# Side chains at a minibinder's interface with a SnoaL-like protein

The target is a SnoaL-like domain-containing protein from Mycobacteriaceae.

Target sequence: MDLQIAVPNLDLETLSRRYAAAIDHRDTAALLSVFAVDATMHVEQPGQKPGHLNGHRELERIIGIVKRFARTAHVLGQALFQPDGDLADGEIYCTAHHFSTDTSGSARDLVMHIRYIDRYAIGEDRSWRIVHRSVCVDATEHRQVRADW

Starting binder sequence: MKFFKVISVNGYRISFARENGKVKVISIRIIDGKLNEEDSMVFPISKEEYDEIMEEAKDDEDIYQSLIAFVF

The predicted pose of the binder on its target:
């Protein structure tokens, strides 16, 4: 029986929790801290051209876009990680709520059912970082909600 | 309300109005040639942010992607 290899699952899950919190708090510095400096993001949504963000400079635009919504809430679900030495892959489910006001003044919730398909690497400071994140939107819902912003 | 700019891109009508020293952005989805007010969003951006977006954009697709296109 081989020795049990240390599995960094807690560290990797923590990256996704920090990402979600940073976005929902509109915290650019916290957001960038989970990404390698030259990390990349790919976004696929039904019926839209794919999006790409390259490096910290482009990744910080995430905050500019999400602040269009009055609130966001990223609710993370199950995750699966496959470590490979100083690298790892991951798949994380997220139900992302995007709250806004429509043209009638009514509160709306744009719900996106997301899978994050990730690659991670250990950095020079011995901390794990996201080196690539694919945001795959599997489905969307539009909900009327009750709120005062 | 008077719009100083209106674009149509990726099935959305995006309109821009001046309000309280900022730019009010109104996006409305177009379904079968009709505006679908139920899939709409209204939000402000600063004049500086508006100018930066328009200076960097190469076409209306870039404007759409800067304002409303993606989730993260």
């Amino acid at each position: 029986m081989d020795l049990q290899i240390a599995v960094p699952n807690l560290d990797l899950e923590t990256l996704s929790r920090r990402y979600a919190a940073a976005i929902d708090h509109r915290d650019t510095a916290a957001l960038l801290s989970v990404f390698a400096v030259d990390a990349t993001m790919h976004v696929e949504q039904p019926g839209q051209k794919p999006g790409h963000l390259n490096g910290h400079r482009e990744l910080e635009r995430i905050i500019g876009i999400v602040k269009r919504f009055a609130r966001t809430a990223h609710v993370l679900g199950q995750a699966l990680f496959q470590p490979d030495g100083d690298l790892a892959d991951g798949e994380i489910y997220c139900t992302a709520h995007h709250f806004s006001t429509d043209t009638s003044g009514s509160a709306r919730d744009l719900v996106m059912h997301i899978r994050y398909i990730d690659r991670y690497a250990i950095g020079e400071d011995r901390s794990w970082r996201i080196v690539h994140r694919s945001v795959c939107v599997d489905a969307t819902e539009h909900r009327q909600v009750r709120a005062d912003w | 309300m008077k719009f100083f700019k209106v674009i149509s891109v990726n099935g959305y009508r995006i309109s821009f109005a001046r309000e309280n020293g900022k730019v009010k952005v109104i996006s409305i989805r177009i379904i079968d040639g009709k505006l679908n007010e139920e899939d709409s969003m209204v939000f402000p951006i600063s004049k500086e942010e508006y100018d930066e977006i328009m200076e960097e954009a190469k076409d209306d697709e870039d404007i759409y992607q800067s304002l409303i296109a993606f989730v993260f």

Nothing here is measured in a lab: every structure and every outcome is a computer prediction.

## The binder's fourth strand and its surroundings

The first variant pairs Met41Leu, in the binder's fourth strand, with Ser66Leu, in its second helix. Binder Met41 rests against target Arg68, Phe69 and Ser100, and the Ser66 backbone hydrogen-bonds to that same arginine. For this pair, the predicted binding verdict is neutral, so the starting design remains the parent, meaning the best design so far.

Leu41 keeps target Arg68 and Phe69 but misses Ser100, while Leu66 only grazes target Arg61 and Arg68. The swaps may each be harmless, or they may cancel.

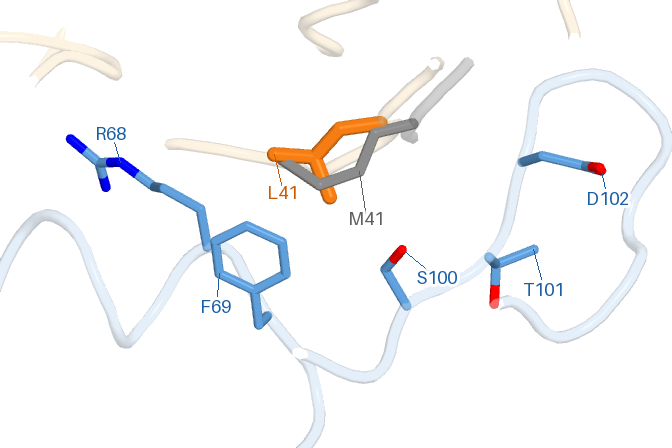
Met41Leu beside target Arg68, Phe69 and Ser100, with the old side chain gray, the new one orange and target residues blue. Throughout, dashed lines are the polar contacts of just the one model drawn; the discussion ignores those that don't recur across predictions.

Glu49His replaces a glutamate in the binder's first helix that forms a salt bridge with target Arg68. Placed in the parent, it leaves predicted binding about where it was and is not kept. His49 has no stable target contact. The binder loses the Ser66 backbone bond but gains others, from Ile68 to target Arg68 and from Val71 to target Gln45, which may compensate.

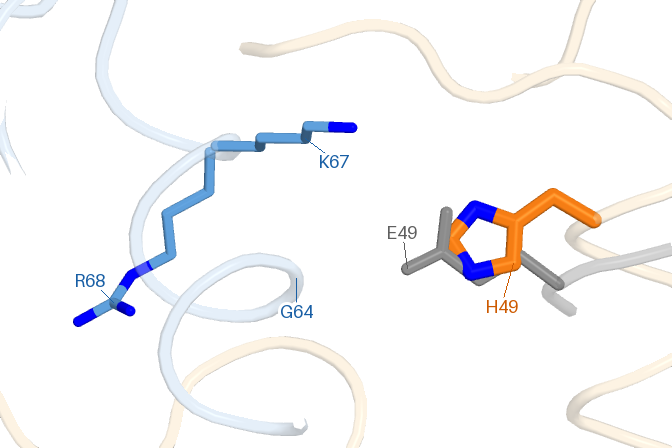
Glu49His with target Gly64, Lys67 and Arg68.

Glu37Arg and Ile45Tyr come together. Binder Glu37, in a loop, hydrogen-bonds to target Thr103, and Ile45, in the fourth strand, brushes target Arg68. With these swaps, the binder is expected to bind less strongly. Neither new residue can be placed reliably, so the contacts offer no explanation.

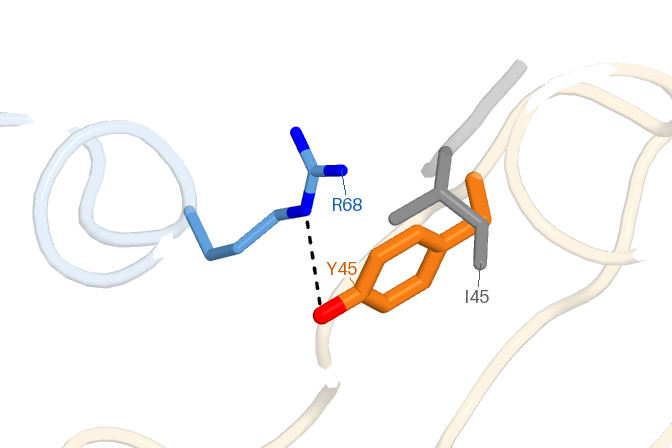
Ile45Tyr with target Arg68.

Asp39Glu lengthens a binder loop residue that lies against target His142 and hydrogen-bonds to it. The resulting complex is predicted to be tighter, and this variant becomes the parent. Glu39 makes the same kinds of contact. Its extra methylene may let the carboxylate meet the histidine with less strain, though the contacts alone do not show why it helps.

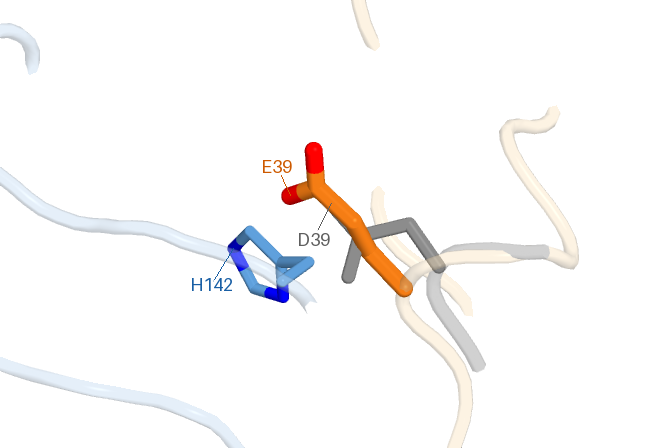
Asp39Glu with target His142.

## The binder's helices and loops

Ser66Leu returns, now with Phe72Gln at the binder's C-terminus. The Ser66 backbone bonds to target Arg68. Phe72 sits among target Met41, Val43, Leu53 and Ile62, with a backbone hydrogen bond to target His74. Taking the two together, the computed verdict on binding is favorable, and both are carried forward.

Leu66 keeps the backbone bond and leans on target Arg61. Gln72 touches target Met41, Ile62 and Val135, hydrogen-bonds to target Tyr19, and makes backbone bonds to target His74 and His98. Binder Glu61 also gains a salt bridge with target Lys49. An amide plausibly suits a greasy pocket that also holds polar groups, but neither swap can take sole credit.

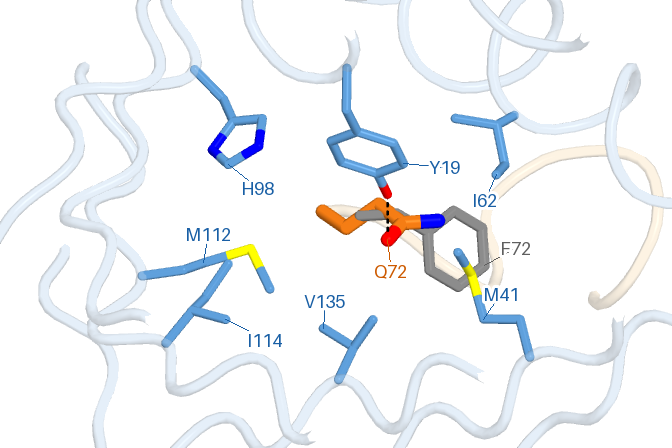
Phe72Gln among target Tyr19, Met41, Ile62, His98 and Val135.

Glu49Leu puts a hydrophobic side chain where the binder forms its salt bridge with target Arg68. Introduced into the parent, it shifts predicted binding sharply for the worse. Leu49 finds no lasting partner, binder Glu38 leaves target Arg108, and Gln72 loses target Tyr19 and Met41. Since histidine is tolerated in an earlier parent, the lost bridge is probably not the whole reason, and the position may need a polar residue.

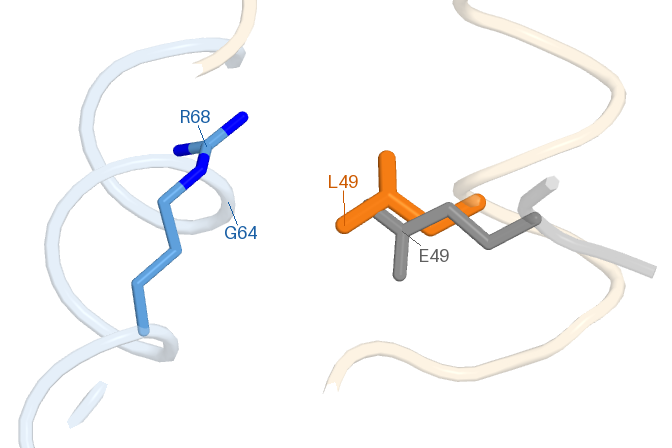
Glu49Leu with target Gly64 and Arg68.

Glu61Ile and Leu66Ile both alter the binder's second helix, where Glu61 pairs with target Lys49 and Leu66 leans on target Arg61. So edited, the binder is predicted to hold the target less strongly. Ile61 has no consistent contact, and Ile66 retains only the backbone bond to target Arg68. The missing charge, the lost packing or isoleucine's poorer fit to a helix could each contribute.

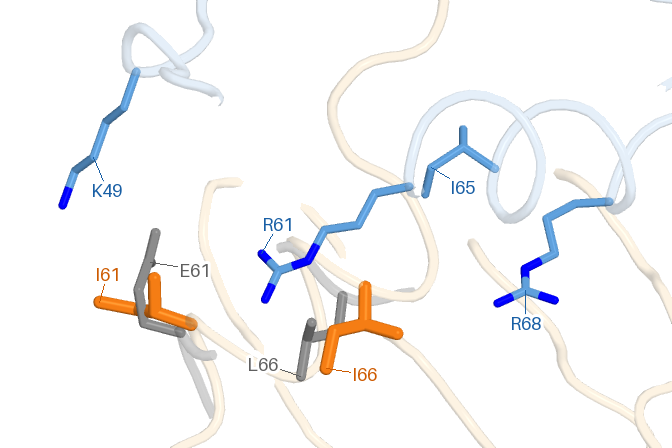
Leu66Ile and Glu61Ile with target Lys49, Arg61, Ile65 and Arg68.

Leu67Tyr enlarges a residue of the same helix whose backbone hydrogen-bonds to target Arg68. The modelled complex is far looser than the parent's. Tyr67 lies against the arginine, but the backbone bonds from binder positions 66 and 67 both disappear, and Gln72 loses target Tyr19 and Met41. The bulky ring may unseat the end of the helix and the tail beyond it.

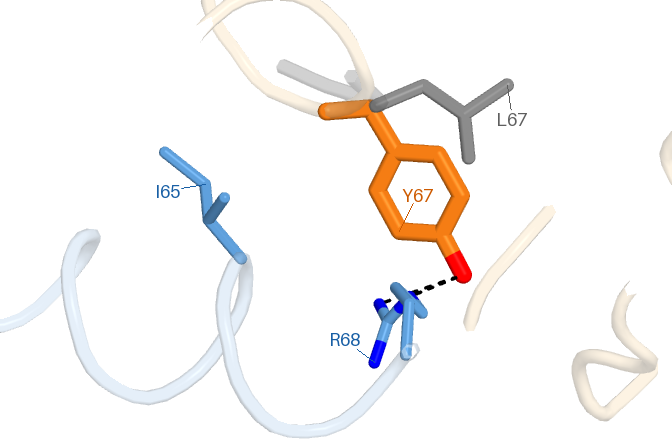
Leu67Tyr with target Ile65 and Arg68.

Glu37Asp shortens the binder loop residue that hydrogen-bonds to target Thr103. Here the predicted binding verdict is neutral, and the parent stays. Asp37 only skims target Asp102 and Thr103, which suggests that the hydrogen bond contributes little.

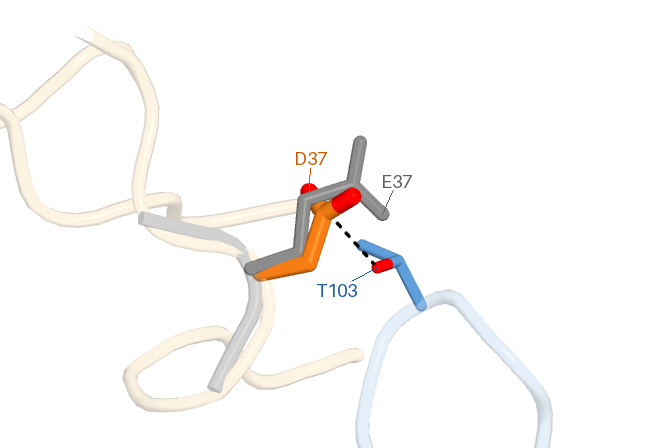
Glu37Asp with target Thr103.

## The binder's tail and the patch around target Arg68

Val71Pro changes a residue in the binder's tail that touches target Phe69, His98 and Met112. Set into the parent, it shifts predicted binding favorably and is carried forward. Of those partners, Pro71 keeps only Phe69. Binder Phe70 trades target Leu53 for Pro50, and Gln72 loses target Met41. Proline restricts the backbone, so the gain may come from holding the tail in a suitable shape.

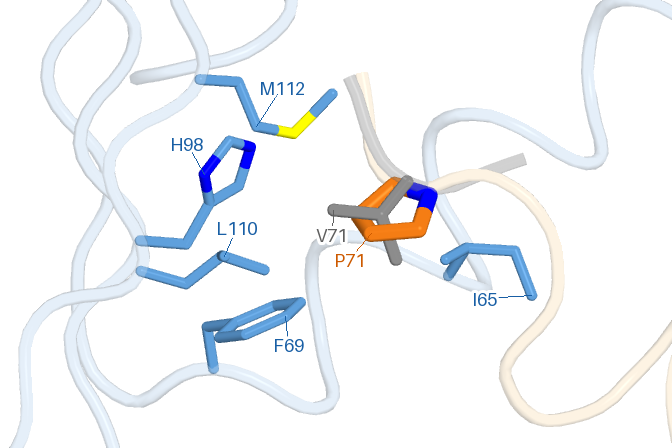
Val71Pro near target Phe69, His98 and Met112.

Gln72His replaces the binder's terminal glutamine, which hydrogen-bonds to target Tyr19, touches target Ile62 and makes backbone bonds to target His74 and His98. With this swap, the binder is expected to bind less strongly. His72 contacts target Val43 and Ile62 and keeps the His74 bond, but loses those to Tyr19 and His98. Binder Glu39 gains a hydrogen bond to target His142, apparently too little to compensate. The rigid ring probably cannot place its polar atoms where the amide does.

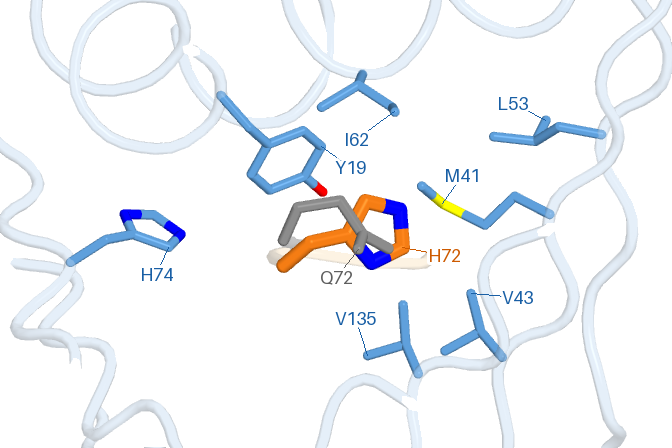
Gln72His among target Tyr19, Val43, Ile62 and His74.

Phe43Leu removes an aromatic ring in the binder's fourth strand that lies against target Arg68. The complex is predicted to be much looser than with the parent. Leu43 touches target Arg68 and Phe69, and binder Ile45 also meets the arginine. However, binder Met41 loses target Arg68 and Ser100, and Glu49 moves its salt bridge to target Lys67. The flat ring may hold the arginine in place for its other partners, perhaps through a cation–π interaction.

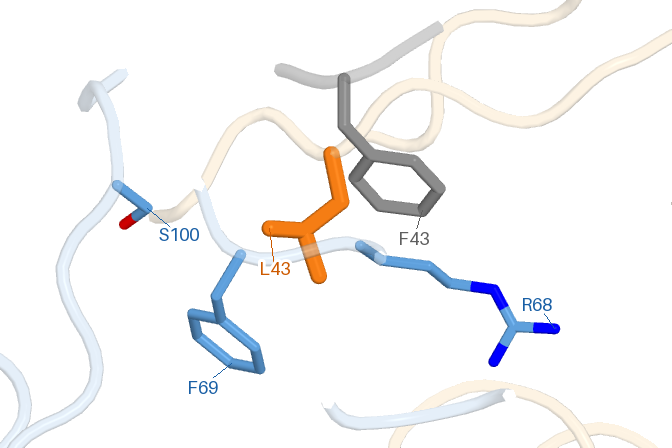
Phe43Leu with target Arg68, Phe69 and Ser100.

Leu67Tyr is tried again, now in the parent carrying Pro71, where the Leu67 backbone still bonds to target Arg68. The computed verdict on binding is strongly unfavorable. Tyr67 merely grazes target Ile65 and Arg68, and the backbone bonds from binder positions 66 and 67 vanish again. Binder Met41 also leaves the arginine, and Phe70 leaves target Pro50. The repeat supports the idea that tyrosine disturbs this helix end.

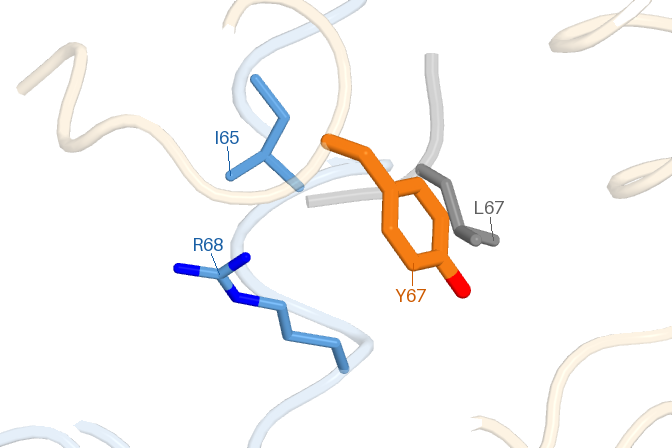
Leu67Tyr beside target Ile65 and Arg68.

## The binder's tail and the helix leading into it

Pro71Ser puts a small polar residue where the binder's proline touches target Phe69. In the parent, it shifts predicted binding steeply downward. Ser71 keeps that contact and adds hydrogen bonds to target His74 and His98. Yet binder Phe70 moves from target Pro50 to His52 and Leu53, while Gln72 loses target Ile62 and reaches target Tyr19 only through its backbone. The new bonds seem to come at the cost of displacing both neighbors.

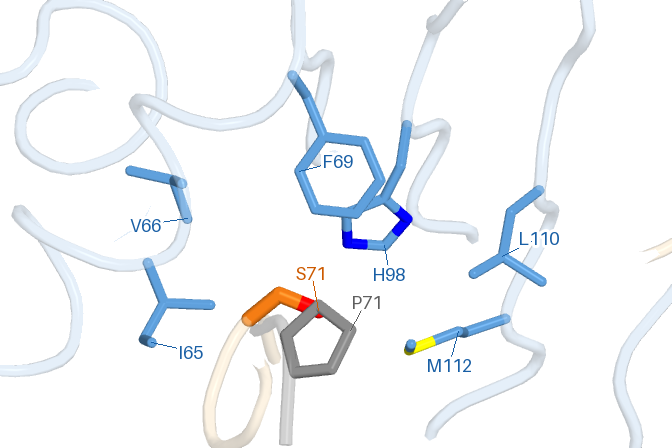
Pro71Ser near target Phe69, His98 and Met112.

Gln72Lys puts a positive charge in place of the binder amide that bonds to target Tyr19. Edited this way, the binder is predicted to bind far less strongly. Lys72 loses all of glutamine's contacts and touches only target Met112, while Pro71 moves from target Phe69 to Leu53 and Ile62. Burying a charge in this largely hydrophobic pocket is probably too costly.

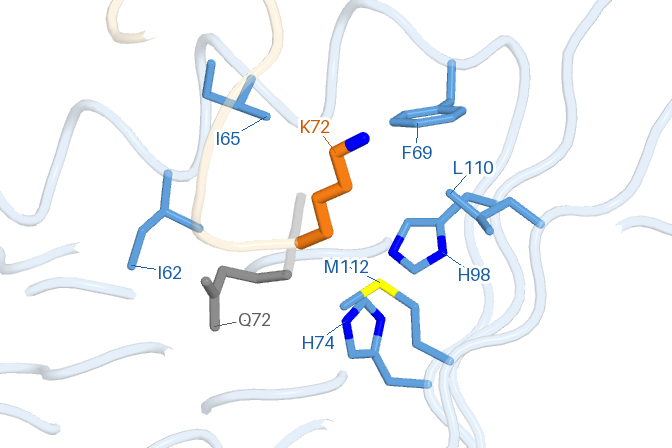
Gln72Lys with target Ile62, His74, His98 and Met112.

Ile68Leu changes the branching of a residue in the binder's second helix that only brushes target Ile65. The modelled complex is looser than the parent's. Leu68 makes the same faint contact, so the interface does not explain the loss.

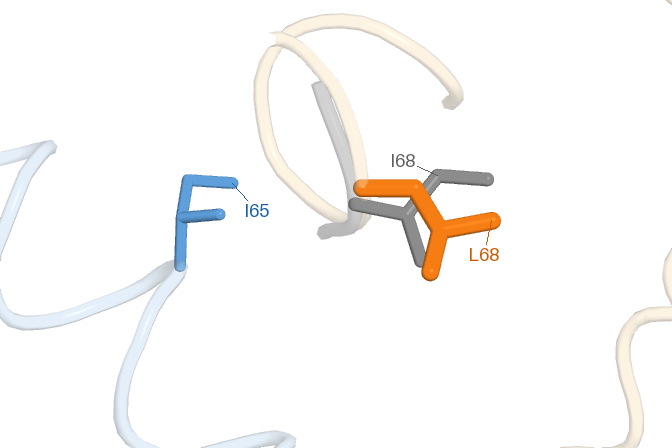
Ile68Leu with target Ile65.

Pro71Asp brings an acid to the binder position beside target Phe69. For this swap, the predicted binding verdict is heavily unfavorable. Asp71 touches target Phe69 and Met112 and makes a backbone bond to target His98. As with serine, Phe70 loses target Pro50, and Gln72 loses target Ile62 and its side-chain bond to target Tyr19. The shared pattern points to the loss of proline's shape more than to the added charge.

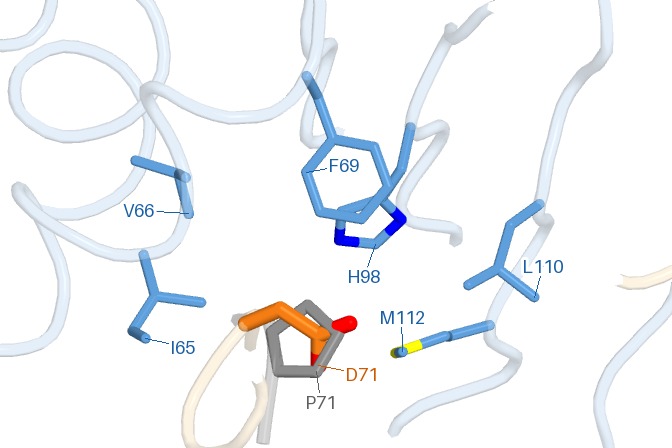
Pro71Asp near target Phe69, His98 and Met112.

Tyr64Leu is combined with Gln72Phe, which restores the original terminal residue. Binder Tyr64, in the second helix, hydrogen-bonds to target Gln48, and Gln72 to target Tyr19. With both swaps, the binder is expected to bind much less strongly.

Leu64 hardly reaches target Gln48. Phe72 settles among target Met41, Leu53, Ile62 and Ile65, with backbone bonds to target Tyr19 and Tyr116 in place of His74 and His98. Binder Phe70 and Pro71 lose target Pro50 and Phe69, respectively. Gains elsewhere, including a salt bridge from binder Asp62 to target Lys49, apparently fall short. Either lost polar side chain could be responsible.

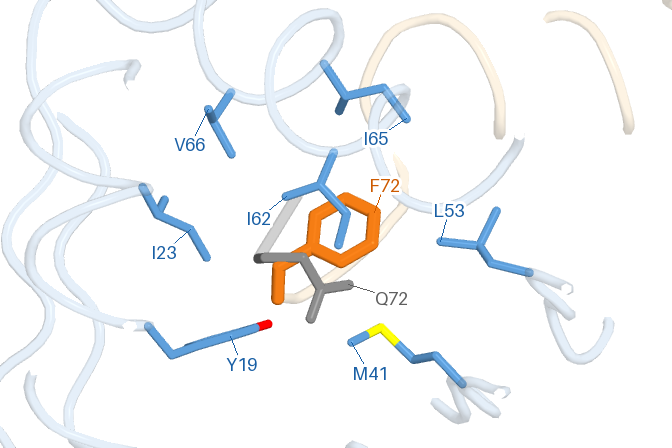
Gln72Phe among target Tyr19, Met41, Leu53, Ile62 and Ile65.

Ala69Ser adds a hydroxyl to a binder loop residue that lightly touches target Ile65. Placed in the parent, it shifts predicted binding unfavorably. Ser69 keeps the light contact, but Gln72 loses its hydrogen bond to target Tyr19, hinting that a small change here can move the tip of the tail.

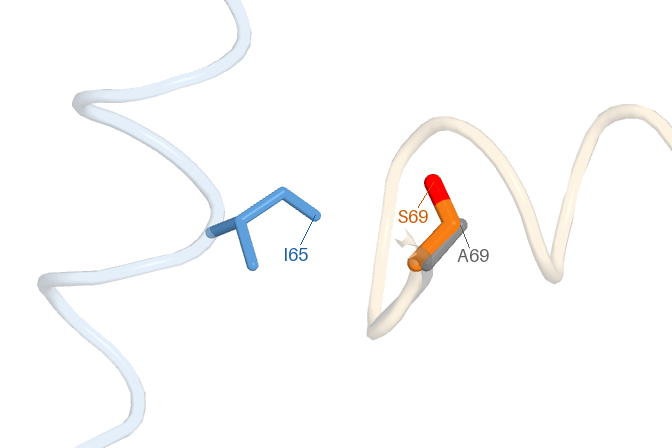
Ala69Ser with target Ile65.

## The whole interface

The best design overall carries Asp39Glu, Ser66Leu, Val71Pro and Phe72Gln. It is predicted to bind far better than the starting design, and its interface is modelled with confidence.

Best binder sequence: MKFFKVISVNGYRISFARENGKVKVISIRIIDGKLNEEESMVFPISKEEYDEIMEEAKDDEDIYQLLIAFPQ

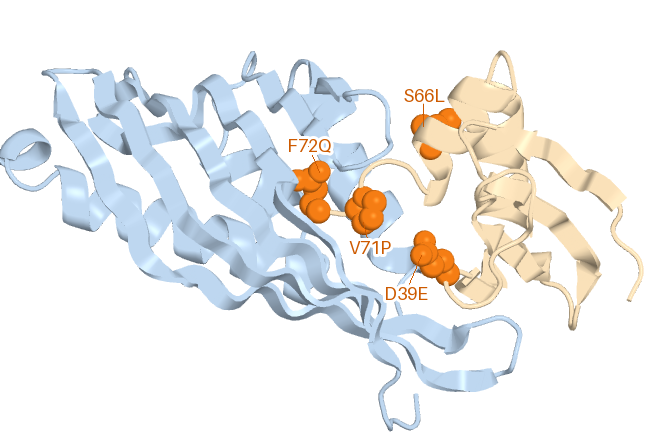
The whole final complex, with the target pale blue, the binder pale orange and the side chains that differ from the start as orange spheres.

The predictions favor a binder that lays its fourth strand along the target, with the Val42 backbone bonded to target Thr101 and Ser40 bonded to target Thr103. Glutamate is preferred to aspartate at binder position 39, beside target His142, while either acid serves at 37.

Around target Arg68, they favor an aromatic ring at binder position 43, a polar residue at 49 and leucine at 67, with the backbone at 66 and 67 accepting hydrogen bonds. Binder Glu61, Tyr64 and Leu66 also look worth keeping, although each is changed only alongside another swap.

In the binder's tail, they favor alanine at 69, a rigid proline at 71 and a neutral amide at 72 that reaches target Tyr19. The binder residues to avoid are leucine at 43, 49 or 68, tyrosine at 67, serine at 69, serine or aspartate at 71, and histidine or lysine at 72. Several of these make new contacts of their own while other binder residues lose theirs, so the predictions favor side chains that leave the arginine patch and the tail seated.